The starting design was a 75-residue minibinder, modelled with its seventh strand lying alongside a strand of the target, a DUF6129 domain-containing protein from Pseudomonadota.

Target: MISPERIAEVAAVVVAAGLSEETLARLRTDFADLHFTYCSDDDVGEREPAYAIPGCNIYLIDGSGHCLAFTNDPEVATGLVLAAVDDEI

Starting binder: GVRIWRKRVKKDEVIVILDDDRLTIRSPKKGETIIIPRPDVLSVTENYDDKKGTGEILIILRTDRLYPIRYELNQ

The two are predicted to dock like this:
Amino acid sequence: MISPERIAEVAAVVVAAGLSEETLARLRTDFADLHFTYCSDDDVGEREPAYAIPGCNIYLIDGSGHCLAFTNDPEVATGLVLAAVDDEI
Amino acid sequence: GVRIWRKRVKKDEVIVILDDDRLTIRSPKKGETIIIPRPDVLSVTENYDDKKGTGEILIILRTDRLYPIRYELNQ
Repeated sequence: MISPERIAEVAAVVVAAGLSEETLARLRTDFADLHFTYCSDDDVGEREPAYAIPGCNIYLIDGSGHCLAFTNDPEVATGLVLAAVDDEI
Repeated sequence: GVRIWRKRVKKDEVIVILDDDRLTIRSPKKGETIIIPRPDVLSVTENYDDKKGTGEILIILRTDRLYPIRYELNQ
């Protein structure tokens, strides 16, 4: 379960610090109960983000089983995908 | 062993090859070949959505880099 307030807190860190390896390390420390992954938003396909900020869309993932999956359900979500928008690489 | 996925992604044919040495993702229309050493691969999972008729391969590296590959089941 990931509350909307927790998602907004993560988003605020990314807005302030940018999306980088350093920011990901900080997020893992500050939100140690969440699993963070990252990708290009071009690879996500037609999904609505749970939260959108300039340059980054945030999606929910469910890693509670042995298979990882995107989810729209905050009750089952265990982590976040930080998807770079307009990131060249 | 060797595992190979050949999936239709829009009008491209994406090929994912996992062998003992590496994971390779070929996207010919994008002109991309991504090669990842096998030790860097954390997991490769595949999920199906029967309602939408789609499948998805999720590749996670030990660095938490994610490569989602979404494809249609009736290719």

Every structure and binding outcome here came from computation, not measurement.

The binder's D64 and L66 made backbone hydrogen bonds with the target's Y38, while L66 and P68 gave that strand hydrophobic contacts. Binder strands five and six met the target's loop from C67 to F70. Salt bridges joined binder K30, E56 and D64 to target D43, R47 and R28, respectively. Each design was compared with the best so far, which I'll call the parent sequence.

We begin with L58F and P68E, and the predicted direction of binding was sharply downward. L58, on strand six, had rested against the target's L68, A69 and F70, and P68, on strand seven, against its C39, D43 and F70. The binder adopted another pose, with F58 on target T37 and E68 hydrogen-bonded to H35 and T37. Perhaps the original site could not accommodate the larger ring or an acid beside D43.

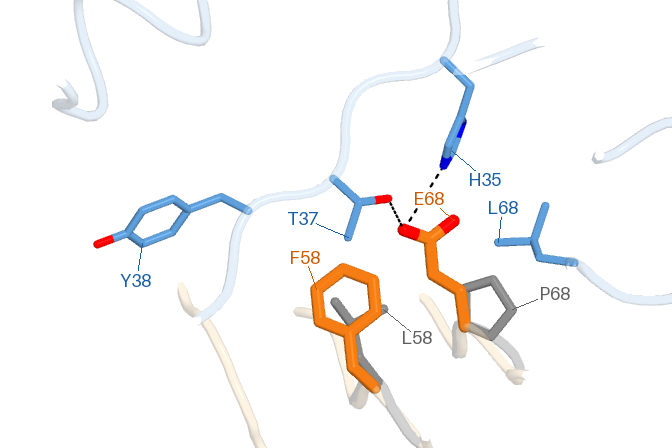
L58F and P68E near target H35, T37, Y38 and L68, with the old binder overlaid on the new pose, old side chains gray, new ones orange and target residues blue. Here and below, any dashes link polar atoms that lie close in one sampled model; the text counts only contacts that most of the models share.

For P68K with R70S, the computation gave much weaker binding. Serine removed the binder's positive charge near target R47, and lysine might have paired with target D43, yet no reliable pose emerged. Losing proline's compact ring may have outweighed any electrostatic benefit.

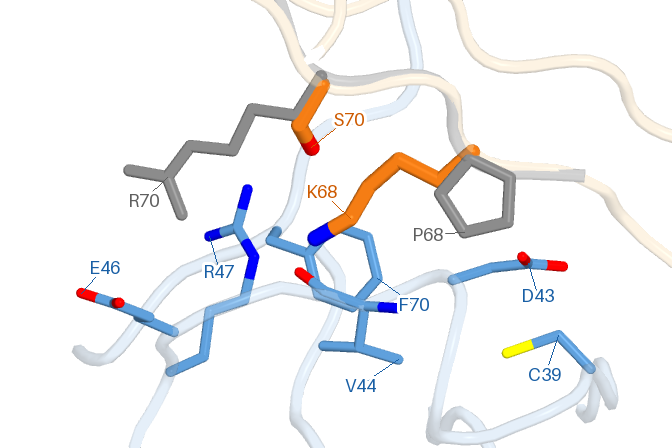
P68K and R70S overlaid on the earlier pose, near target C39, D43, R47 and F70.

Next came T45S with R70Q, whose predicted binding was stronger than that of the parent sequence. On strand five, T45 had touched the target's C67; serine also reached L68 and hydrogen-bonded to its backbone. On strand seven, glutamine replaced the like-charge encounter with target R47 by a hydrogen bond to the backbone of V44. Either could have helped, and both were carried forward.

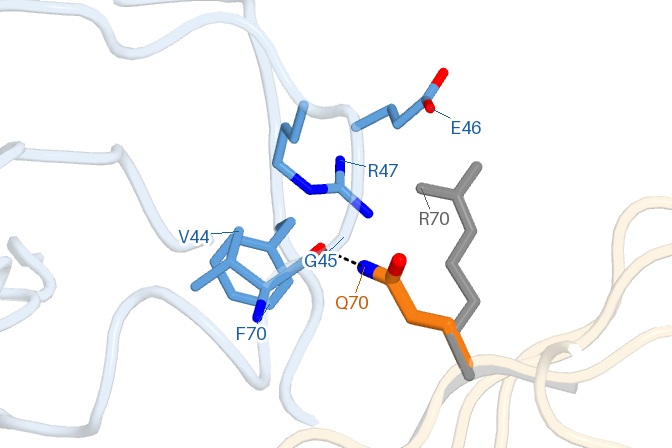
R70Q near target V44, R47 and F70.

I60L with D64G pushed predicted binding upward. Position 60, on strand six, now lay against target T37 with either side chain. Glycine gave up D64's salt bridge to target R28, hydrogen bond to H35 and contact with F36, but kept the backbone pairing with Y38. The binder's T63 gained a backbone hydrogen bond to R28, so glycine may have let this turn settle differently. This became the parent sequence.

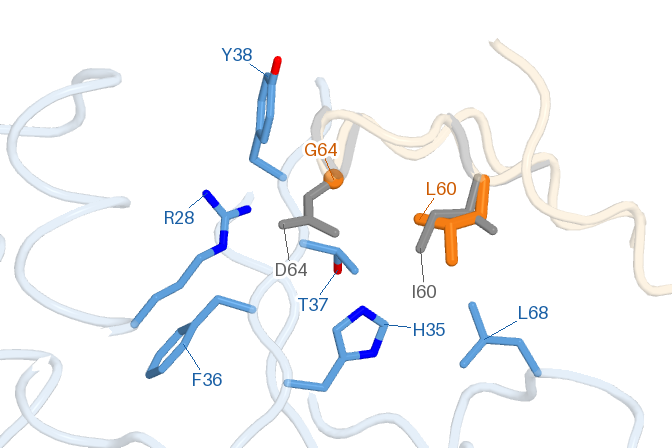
I60L and D64G near target R28, H35, F36, T37 and Y38.

With S45V and Q70Y, the predicted direction was downward. Valine still touched the target's L68 but, having no hydroxyl, lost the hydrogen bond, along with the C67 contact. Q70 by now simply rested on target V44; tyrosine did likewise and added a bond to its backbone. My inference is that serine's loss outweighed that gain.

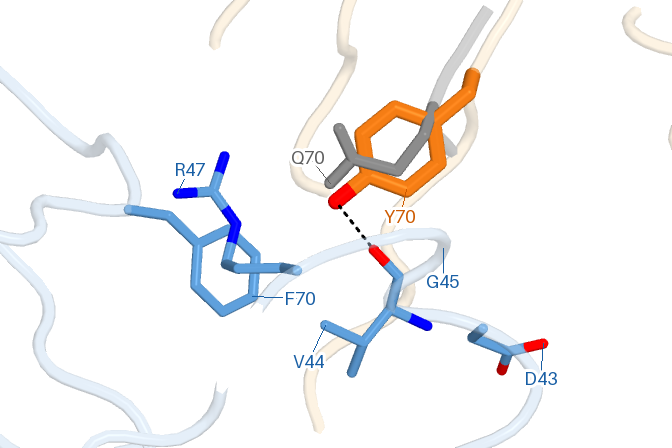
Q70Y near target D43, V44 and R47.

The computed result for N47H with L58A was weaker binding. On strand five, N47 had hydrogen-bonded to the backbone of target L68, whereas histidine only leaned on A69. Alanine kept L58's contact with target L68 but fell short of A69 and F70. Both changes plausibly loosened the hold on this loop.

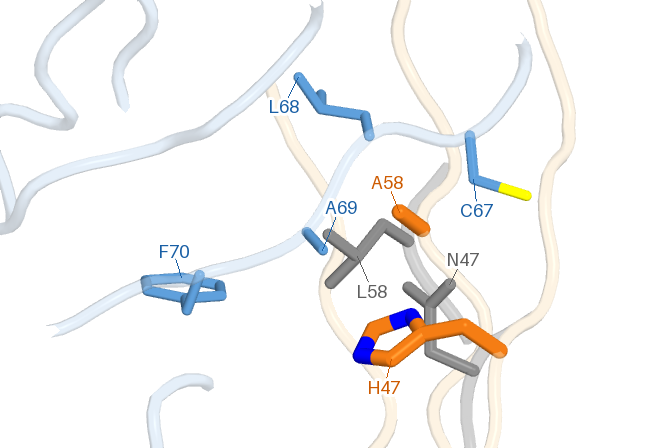
N47H and L58A near target C67, L68, A69 and F70.

Then came R65W with Q70M, predicted to bind less well than the parent sequence. On strand seven, tryptophan extended R65's contact with target Y38 to C39, and methionine extended Q70's contact with V44 to F70. The binder's T63 lost its bond to target R28, but otherwise the contacts offer little explanation.

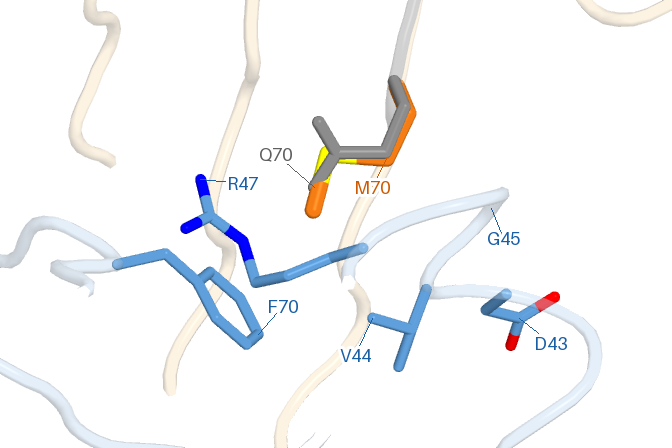
Q70M near target V44, R47 and F70.

G64D with Q70R moved predicted binding essentially nowhere. These reversions restored D64's contacts with target R28, H35 and F36, and put R70 back near target R47. Meanwhile, binder L60 left target T37 and T63 lost its bond to R28. The effects may have cancelled, or the earlier gains may have owed more to S45 and L60. The parent sequence kept G64 and Q70.

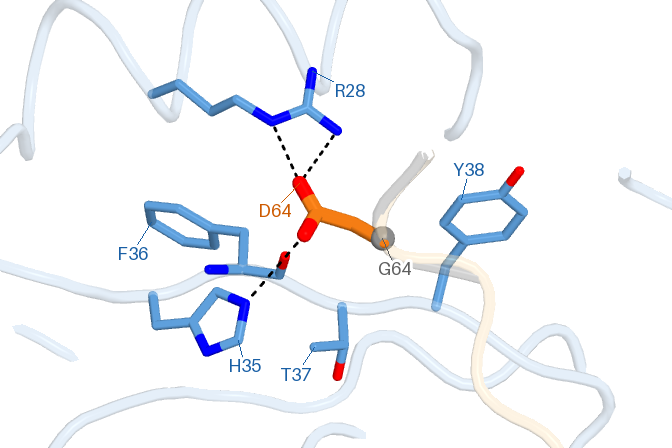
G64D near target R28, H35, F36 and Y38.

For R65F with L66M, the predicted direction was steeply downward. Phenylalanine added target C39 to the Y38 contact. L66, in the middle of the paired strand, had touched target V81; methionine also reached I61 and F70 and preserved the backbone pairing. Binder T63 again lost its bond to target R28. The added contacts did not explain the drop, though a flexible methionine may fit less snugly than leucine.

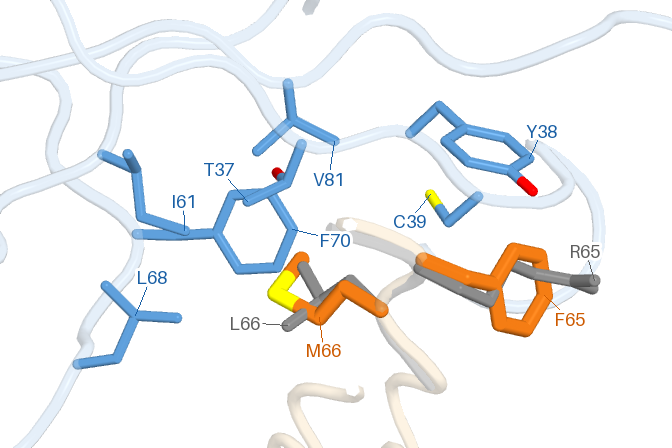
R65F and L66M near target Y38, C39, I61, F70 and V81.

Much weaker binding was computed for L58R with L60H. These strand-six leucines had covered the target's L68, A69, F70 and T37, and without them the binder found no dependable pose. Burying charged or polar groups against that largely hydrophobic surface was probably costly.

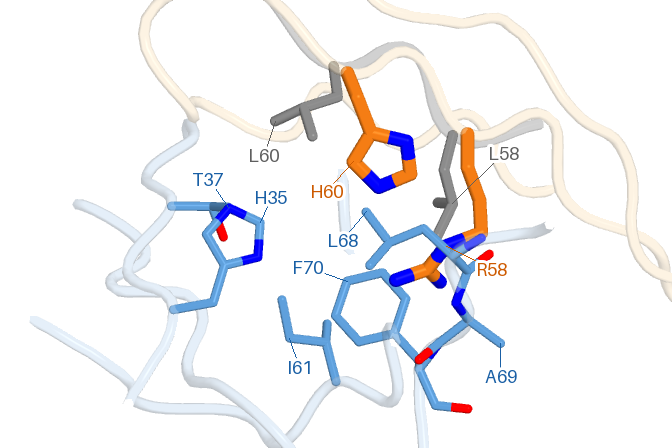
L58R and L60H overlaid on the earlier pose, near target T37, L68, A69 and F70.

The design carrying E56Q and L66N was predicted to bind far more weakly than the parent sequence. Glutamine removed the strand-six charge that had paired with target R47, and asparagine put a polar amide where leucine had met target V81. No pose could be trusted, so I can only suspect that both losses mattered.

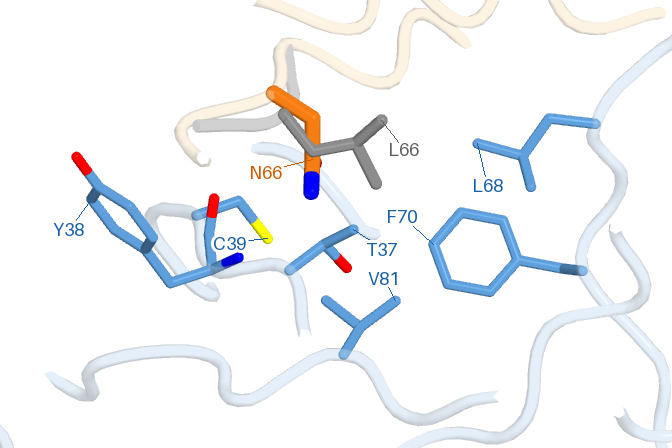
L66N overlaid on the earlier pose, near target Y38, F70 and V81.

L58F with L66M drove predicted binding far down. F58 touched the same target loop residues as leucine, while M66 kept target Y38 and V81 and added T37. However, binder S45 lost its hold on target L68, and T63 its bond to R28. The altered side chains may have nudged their neighbours out of place.

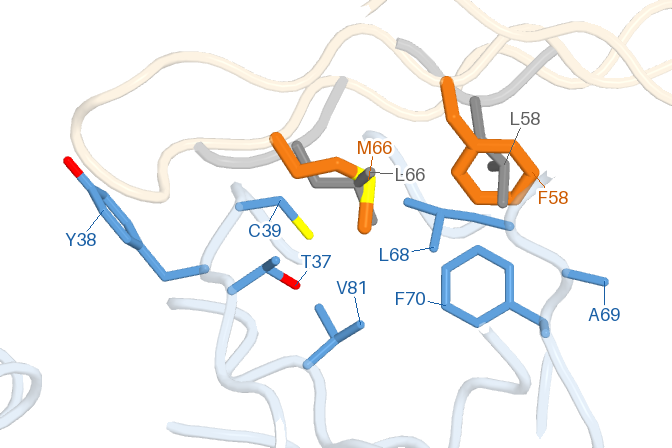
L58F and L66M near target T37, L68, A69, F70 and V81.

With E56W and P68K, the predicted direction was strongly downward. Tryptophan could not reproduce the salt bridge to target R47, and lysine replaced the proline that had nestled against target C39, D43 and F70. As with the earlier design containing P68K, there was no convincing pose, which casts suspicion on lysine without isolating it.

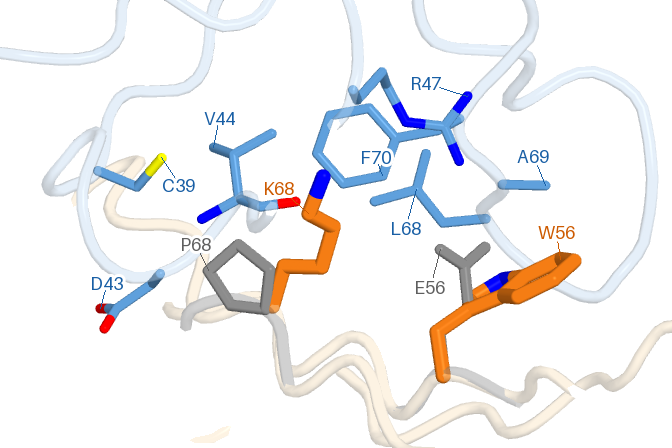
E56W and P68K overlaid on the earlier pose, near target C39, D43, R47 and F70.

The computation for L58A with L66I gave far weaker binding. Alanine only grazed the target's L68, and isoleucine kept the backbone pairing but traded target V81 for T37 and C39. New salt bridges, from binder K10 and R65 to target E46 and D43, apparently could not make up for the poorer hydrophobic fit.

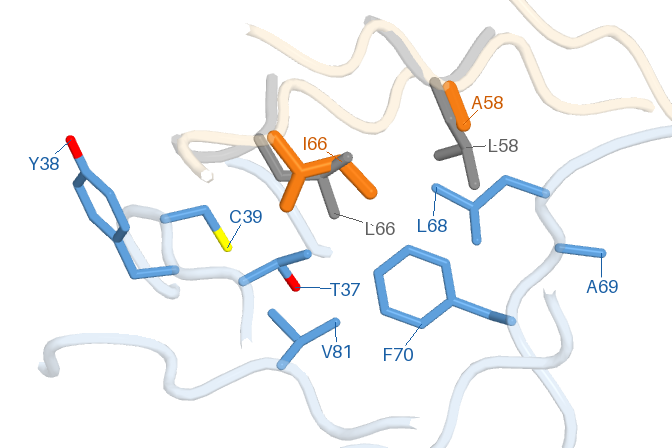
L58A and L66I near target T37, C39, L68, F70 and V81.

For E56A with L66F, predicted binding fell well below that of the parent sequence. Alanine gave up the salt bridge to target R47 and found no lasting contact. Phenylalanine spread beyond target V81 to T37, C39, L68 and F70, while binder L58 lost target L68. The ring may have crowded its neighbour, though the missing charge could also be responsible.

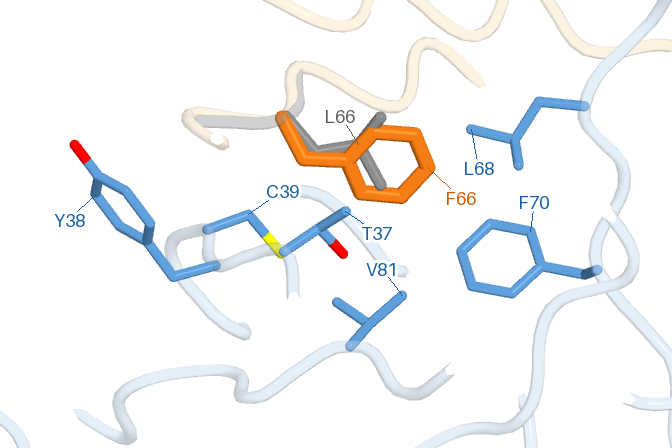
L66F near target T37, C39, L68, F70 and V81.

K30M with S45L sent predicted binding sharply lower. K30, in a binder loop, had paired with target D43; methionine had no steady partner. Leucine touched target C67 and L68 but, like valine earlier, could not supply serine's hydrogen bond. The pose shifted, and binder L58 slipped off target A69, suggesting that these polar contacts had helped position the binder.

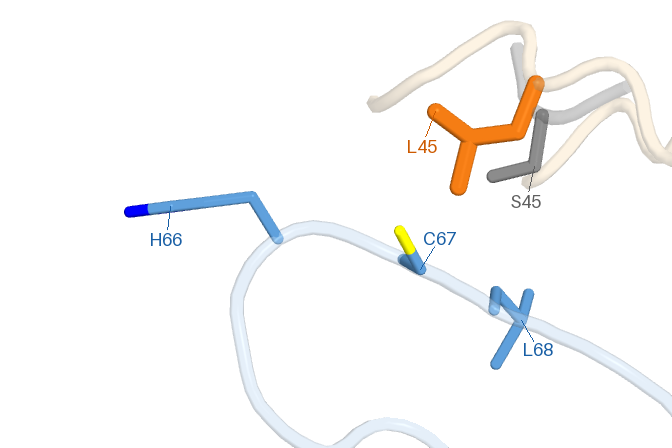
S45L near target H66, C67 and L68.

For R65T with P68I, the predicted direction was steeply downward. The short threonine hardly reached target Y38, where arginine had lain. Isoleucine kept proline's partners and added target V44, but binder K30 lost its salt bridge to D43. Proline's shape may therefore matter beyond its hydrophobicity, although threonine could account for the drop too.

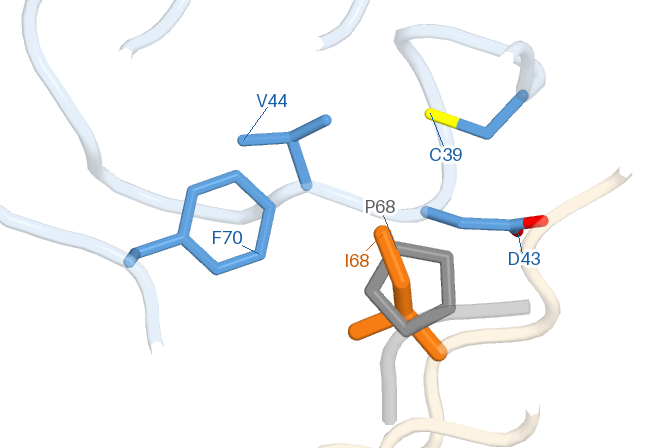
P68I near target C39, D43, V44 and F70.

The best design overall carried T45S, I60L, D64G and R70Q. It was predicted to bind better than the starting design, with a confidently modelled interface.

Final binder: GVRIWRKRVKKDEVIVILDDDRLTIRSPKKGETIIIPRPDVLSVSENYDDKKGTGEILILLRTGRLYPIQYELNQ

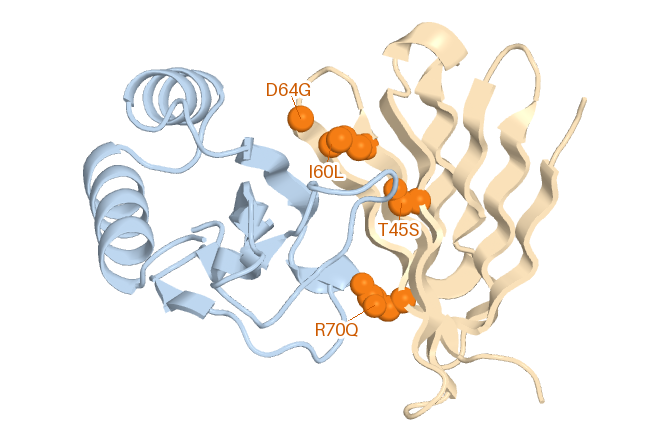
The whole final complex, with the target pale blue, the binder pale orange and side chains that differ from the start as orange spheres.

So what did this target want? Because changes always came in pairs, the preferences at single positions remain inferences. The predictions favored a binder strand paired with target Y38 through positions 64 and 66, supported by closely fitting hydrophobic side chains: leucine at 58 against the target's L68 to F70, leucine at 66 against V81, and proline at 68 against C39 and F70. Every design that altered one of these fared worse, even with added contacts.

Around that centre, the predictions favored binder S45 and N47 for hydrogen bonds to the backbone of target L68, K30 and E56 for charges opposite target D43 and R47, R65 along target Y38, and leucine at 60. Binder positions 64 and 70 looked more forgiving, since glycine with glutamine and aspartate with arginine fared about equally. The things to avoid, by these predictions, were polar or charged groups in the hydrophobic centre, larger or smaller replacements for its leucines, and greasy side chains in place of the surrounding hydrogen bonds and salt bridges.